# Side-chain requirements of a minibinder against procollagen C-endopeptidase enhancer 2

The target was procollagen C-endopeptidase enhancer 2 from ray-finned fishes (Actinopteri), possibly a single domain of it.

Target sequence: MMFSVSLCLRPVFLCGGEHVAESGFIASEGFPSHYKPNSKCTWYITVPEGNVVMLSFRIFDLEADPQCRYDFLEVYNGHAHTSQRLGRFCGTFRPGALISTSNKMMVEMVSDSETTGRGFIVAFSAGKPHVDGTARKP

Its site combined strand residues F25, R58, I59 and I121 with several loops. These supplied nonpolar side chains, including L9, V12, F13, F31 and P32, and the charges of R10, D61, R94 and R118.

The starting binder, 66 residues long, met this site with two helices.

Starting sequence: QSSSSFDDELEEFIEIMIEIFLVMVEQMEERGASEEEMREFMERMMEFFAEMMEEFMERMREQQNQ

Predicted complex (target, then binder):
């Protein structure tokens, strides 16, 4: 009898981690499967020094809430929770492009709702820093 | 021009699906996935794409009803 492990296929994307590269992808744990409730995952992105981190979401589907109180993804301009928060997102509309001011960015996903969505997958890449940081939101 | 918007959105949808597929195939190959693991991965990706296509089409129909 062949063991059936199709439902237990090893996930490509894990809960959080460190990503040190010029470019790459991060995604919710188990993507493209729906994310698990009651989870907290943190990704630390570092691109080569002298550059900034640019994020561009390909898919984004977290349980909606007017204040994103339960399921949310937060992005920070650095590797610490004391860094500037670039945004907190939930729902089904993809966030616009996000750009850090240094070569470091942190992404955190929290799920606390019984209903879950598909999660997210986002591309990150190294970009050239801006001379003036005003009006940088897309 | 909803027909123009549909073509633009469909093109973007397909490009994103292809990109996701290629990224995940690369990761499966890097970890040395067996032929059986790759076959199961392909089946799961086909199911995922079918679900995403259905949702895309539903969203487009809702736009036409407005």
């Amino acid at each position: 009898m062949m063991f059936s492990v199709s439902l237990c296929l090893r996930p490509v994307f894990l809960c959080g981690g460190e990503h040190v590269a010029e470019s790459g992808f991060i995604a919710s744990e188990g993507f493209p499967s729906h994310y698990k409730p009651n989870s907290k995952c943190t990704w630390y992105i570092t691109v080569p020094e002298g550059n900034v981190v640019m994020l561009s979401f390909r898919i984004f589907d977290l349980e909606a809430d007017p204040q994103c109180r339960y399921d949310f993804l937060e992005v920070y301009n650095g590797h610490a929770h004391t860094s500037q928060r670039l945004g907190r997102f939930c729902g089904t509309f993809r966030p616009g492009a996000l750009i850090s001011t240094s070569n470091k960015m942190m992404v955190e996903m929290v799920s606390d709702s019984e209903t879950t969505g598909r999660g997210f997958i986002v591309a990150f890449s190294a970009g050239k820093p801006h001379v003036d940081g005003t009006a940088r939101k897309p | 021009q909803s027909s123009s918007s549909f073509d633009d959105e469909l093109e973007e949808f397909i490009e994103i699906m292809i990109e996701i597929f290629l990224v995940m195939v690369e990761q499966m190959e890097e970890r040395g996935a067996s032929e059986e693991e790759m076959r199961e991965f392909m089946e799961r990706m086909m199911e995922f794409f079918a679900e995403m296509m259905e949702e895309f089409m539903e969203r487009m129909r809702e736009q036409q009803n407005q």

All structures were computed, and the effect of each change on binding was calculated rather than measured. Each trial made two substitutions in the parent, the best design up to that point, so neither was tested alone.

## Helix 1 and the target's N-terminal loop

The first trial, E12I with R31H, gave a predicted loss of affinity. On helix 1, I12 could not keep the glutamate's salt bridge to target R94. H31 only grazed the loop where arginine had hydrogen-bonded to the backbone of target R10 and P11.

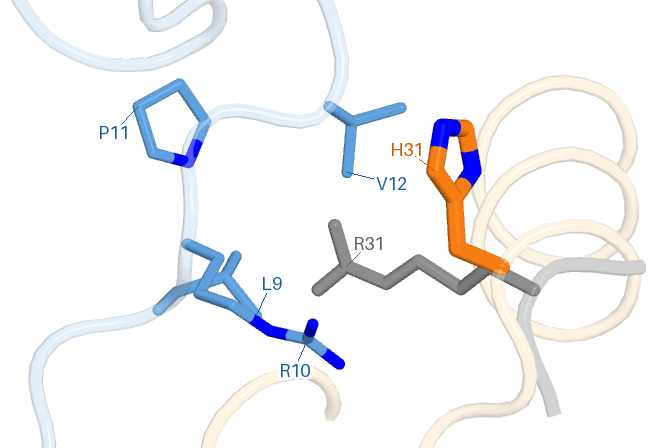
R31H near target R10, P11 and V12, with the old side chain gray, the new one orange and target residues blue. Dashes in these pictures mark polar contacts in a single prediction; the text counts only contacts that most of the models share.

The predicted affinity conferred by M24V and R31Q trailed the parent's. Binder M24 had reached target V12, F13, F31 and P32, whereas the shorter valine reached only F13. Q31 hydrogen-bonded to the backbone of target V12 in place of R10 and P11.

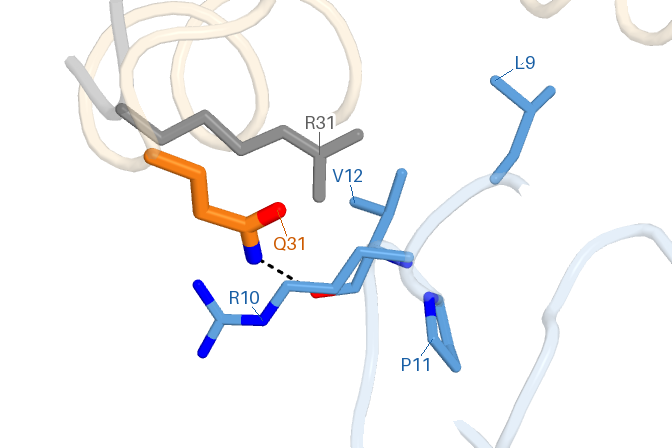
R31Q beside target residues L9 to V12.

## The hydrophobic center and its borders

F41M with E55R, both on helix 2, was predicted to improve affinity. M41 settled against target V12, where phenylalanine had made no lasting contact. The charge reversal at 55 exchanged a salt bridge to target R118 for one to D61. Either could have contributed, and both were carried forward.

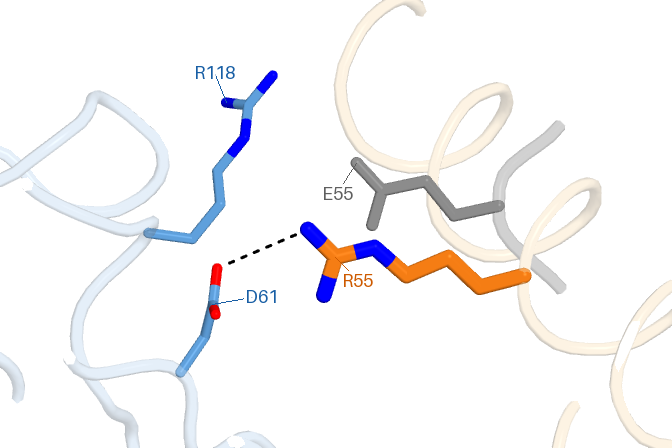
E55R with target D61 and R118.

Our calculations indicated that F48Y with R55K strongly disfavored complex formation. Binder F48 had lain against target F31, P32, I59 and R118. Tyrosine lost I59, as did binder M52, perhaps because a hydroxyl suits this nonpolar surface poorly. K55 no longer formed the salt bridge to target D61.

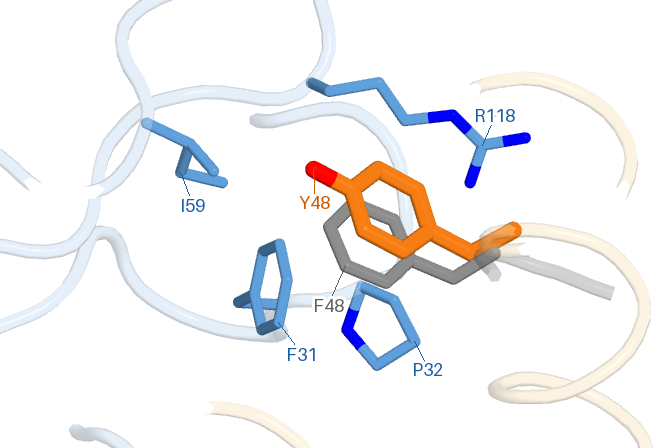
F48Y among target F31, P32, I59 and R118.

For M28Q and R31K, the prediction was a large loss of affinity. Both parent residues had touched target V12, and R31 had also bonded to the loop backbone. Neither replacement held a contact, and the binder shifted, losing its salt bridges to target R10 and R94.

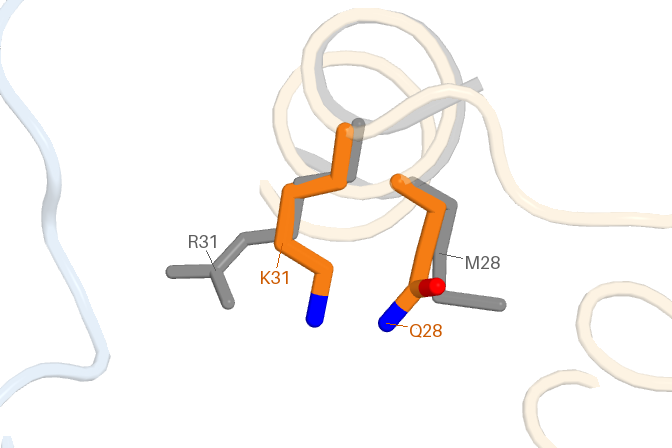
R31K and M28Q, with the old binder laid onto the new pose and no target residue near enough to draw.

With M41F and F48A, modelled affinity fell far below the parent's. The restored phenylalanine at 41 gave up target V12 and merely brushed L9. Alanine at 48 kept target P32 and R118 but lacked the reach for F31 and I59.

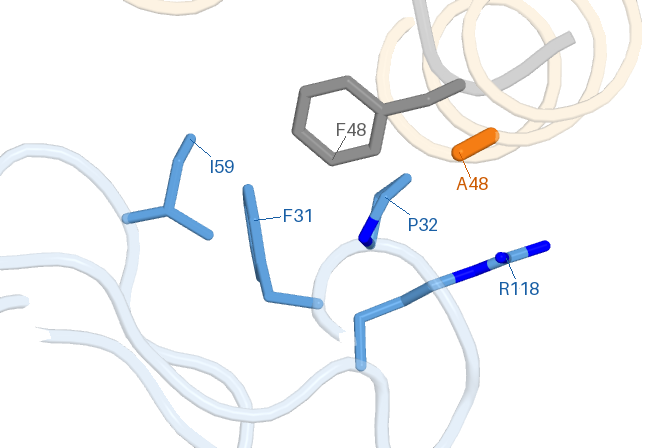
F48A with target F31, P32, I59 and R118.

M24A with R44F was expected to weaken affinity greatly. The binder adopted a different pose, in which A24 left target V12 and F13 for I59. Position 44, previously at the margin near target P32 and S33, now lay against F25, R58, I59 and I121. Burying the new ring may have encouraged this rearrangement.

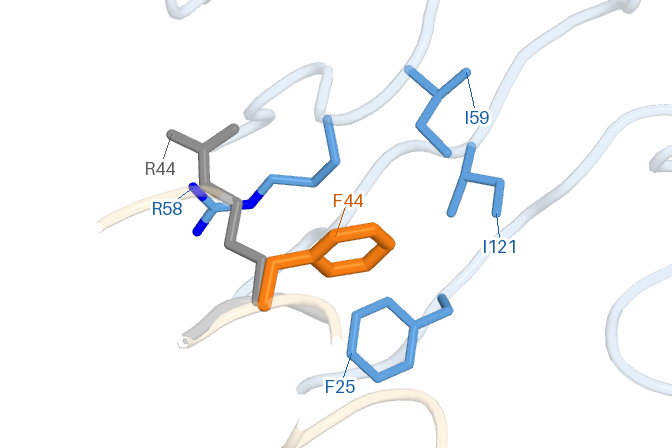
R44F with target F25, R58, I59 and I121, the old binder laid onto the new pose.

By our calculations, I16K and F48E strongly disfavored association. No reliable pose emerged, so the new contacts were unknown. Lysine would have brought a like charge to target R58, against which isoleucine had rested, and glutamate a charge to the largely nonpolar surface beneath binder F48.

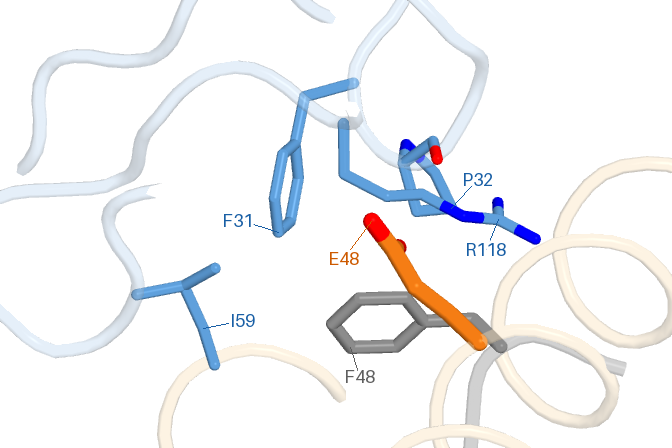
F48E near target F31, P32, I59 and R118, the variant laid onto the earlier pose.

The predicted outcome of V23L with F48V was a steep drop in affinity. L23 kept target F25 and added F13, but V48 fell short of I59. The pose shifted, and binder M24 and M28 both left target V12.

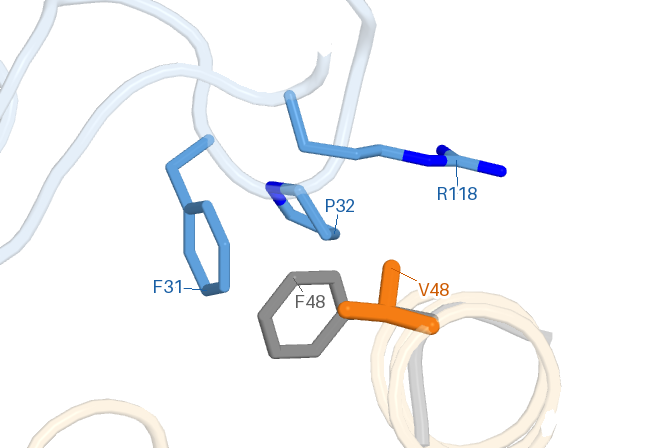
F48V with target F31, P32 and R118, the old binder laid onto the new pose.

## The loops around the center

The computed affinity conferred by R31Q and M45L exceeded the parent's. Q31 kept the hydrogen bond to the backbone of target V12 while removing a positive charge near R10. L45 retained methionine's contact with target P32, which binder M41 now also reached. Both were carried forward. R31Q had earlier accompanied a loss, so its own contribution remained uncertain.

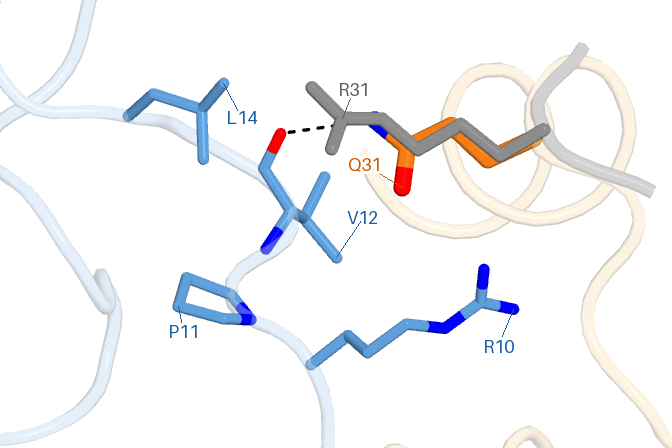
R31Q beside target R10, P11, V12 and L14.

I16M with E40I was predicted to weaken affinity. M16 still rested on target R58 and extended to R94, while I40 touched target L9 as glutamate had. These contacts did not explain the decline.

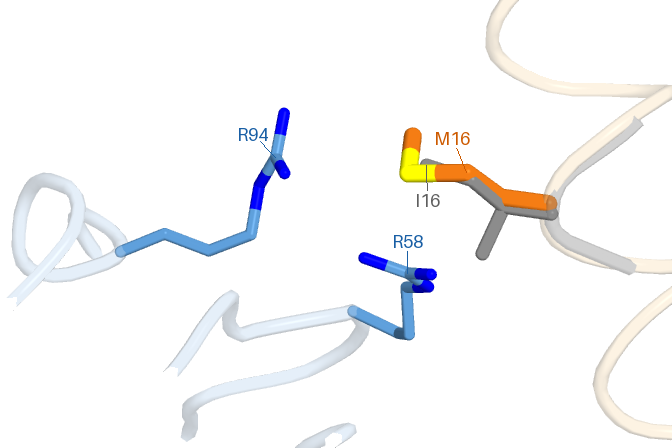
I16M with target R58 and R94.

Calculations indicated that Q31Y and E37N disfavored the complex. Tyrosine leaned on target V12 without glutamine's backbone hydrogen bond, and neutral N37 kept target L9 but lost the salt bridge to R10. Binder M41 and L45 also parted from target P32.

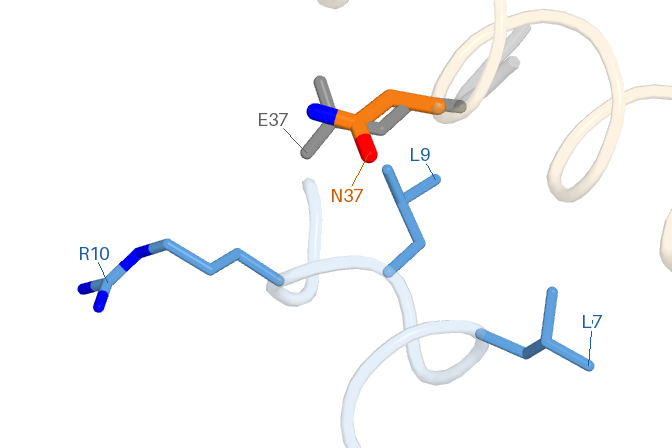
E37N near target L7, L9 and R10.

For S2P and M24I, the prediction was essentially no change in affinity, and the parent was retained. Binder position 2 lay outside the interface with either residue. I24 lost target V12 but kept F13 and F31, suggesting that a sizeable aliphatic side chain could stand in for methionine.

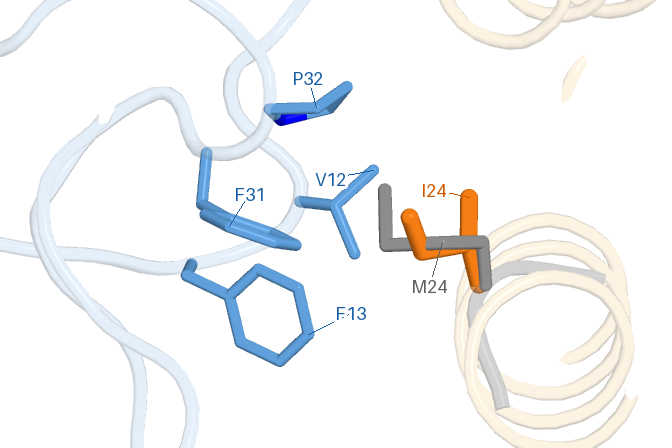
M24I among target V12, F13, F31 and P32.

Modelled affinity with M24N and Q31R trailed that of the parent. Polar N24 made only glancing contact with the nonpolar target residues that methionine had covered. R31 traded the bond to target V12 for bonds to the R10 and P11 backbone, placing its charge close to that of R10.

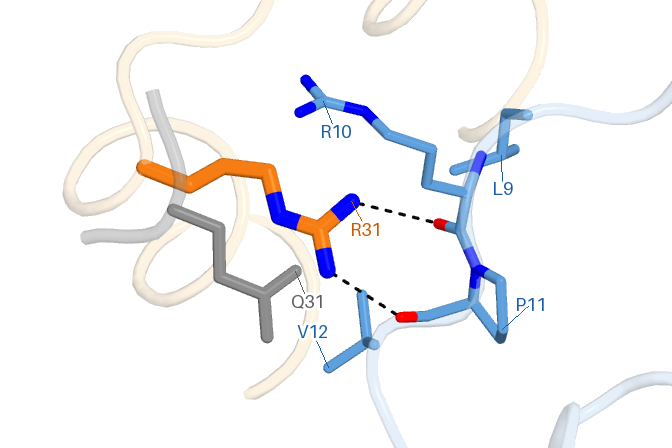
Q31R beside target residues L9 to V12.

## Contact faces of both helices

Q27G with F48G was predicted to weaken affinity severely. Without side chains, position 27 scarcely met target V12, and position 48 lost F31, P32 and I59 and only grazed R118. Glycine may also have destabilized both helices.

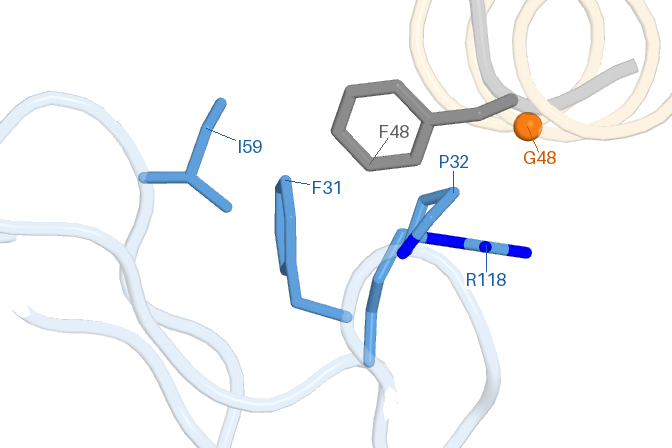
F48G with target F31, P32, I59 and R118.

In our calculations, I16W and M28V strongly disfavored binding. W16 spanned target R58 and R94, but the salt bridge from binder E12 to R94 disappeared, possibly displaced by the ring. The shorter V28 hardly reached target V12.

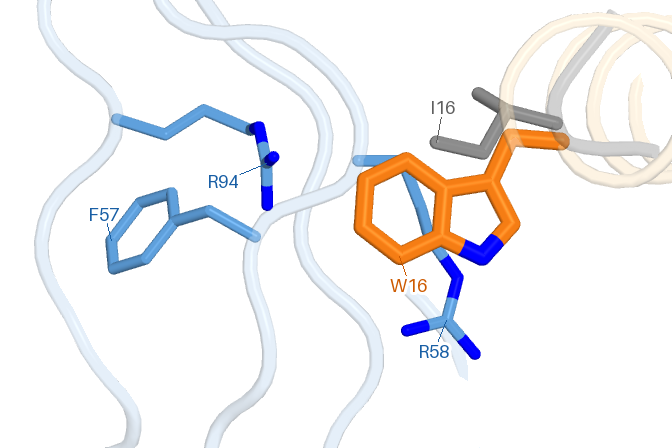
I16W with target F57, R58 and R94.

The predicted outcome for R44L and E47W was a large loss of affinity. Binder R44 had rested on target L9, and E47 had lain just within reach of R118. The variant could not be placed reliably, leaving no contacts to explain the result. Two exposed hydrophobic side chains may have suited this edge poorly.

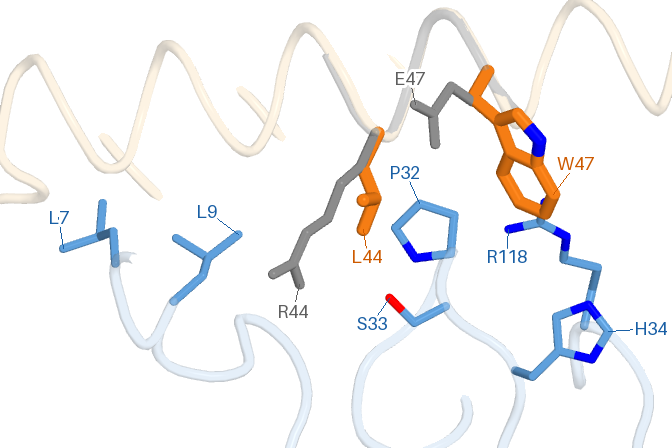
R44L and E47W near target L9, P32, S33 and R118, the variant laid onto the earlier pose.

The expected affinity conferred by E37R and E40K was below the parent's. R37 hydrogen-bonded to the backbone of target R10, but like charges now stood where a salt bridge had been. Both positions lost target L9, and binder M41 and L45 lost P32.

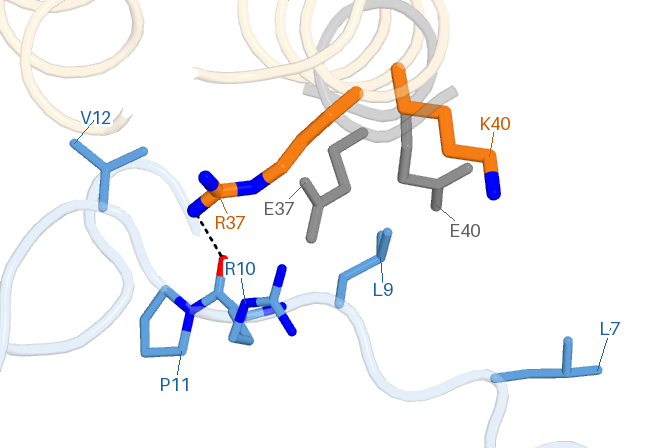
E37R and E40K beside target L7, L9, R10, P11 and V12.

## The interface as a whole

The best design carried R31Q, F41M, M45L and E55R. It was predicted to bind better than the starting design, and its interface was modelled with confidence.

Final sequence: QSSSSFDDELEEFIEIMIEIFLVMVEQMEEQGASEEEMREMMERLMEFFAEMMERFMERMREQQNQ

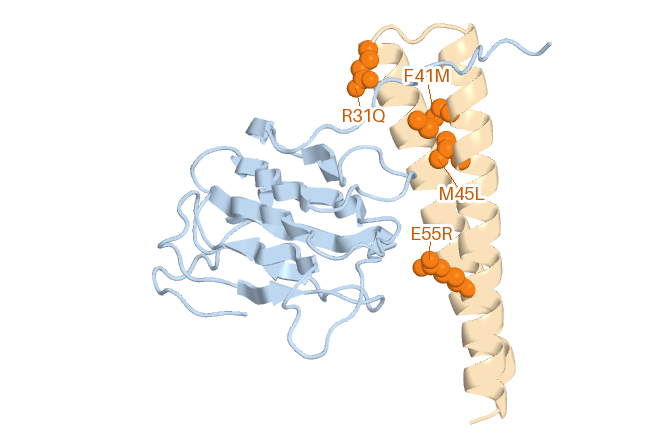
The final complex, with the target pale blue, the binder pale orange and side chains that differ from the start as orange spheres.

Because substitutions came in pairs, preferences at single positions remain inferences. The predictions most consistently favored phenylalanine at binder position 48, covering target F31, P32, I59 and R118; every pair that replaced it fared far worse. Around it they favored aliphatic side chains: isoleucine at 16 on target R58, methionine or isoleucine at 24 on F13 and F31, methionine at 28 on V12, methionine at 41 on L9 and P32, and leucine at 45 on P32. Binder I20 and M52, never varied, also covered target I59.

At the rim, the predictions favored glutamine at binder position 31, bonded to the backbone of target V12, and complementary charges: binder E12 with target R94, E37 with R10 and R55 with D61. The untested binder E19 and E51 likewise paired with target R58 and R118. The calculations argued against small or polar side chains in the hydrophobic center, added positive charge beside target R10 or R58, and hydrophobic replacements for binder R44.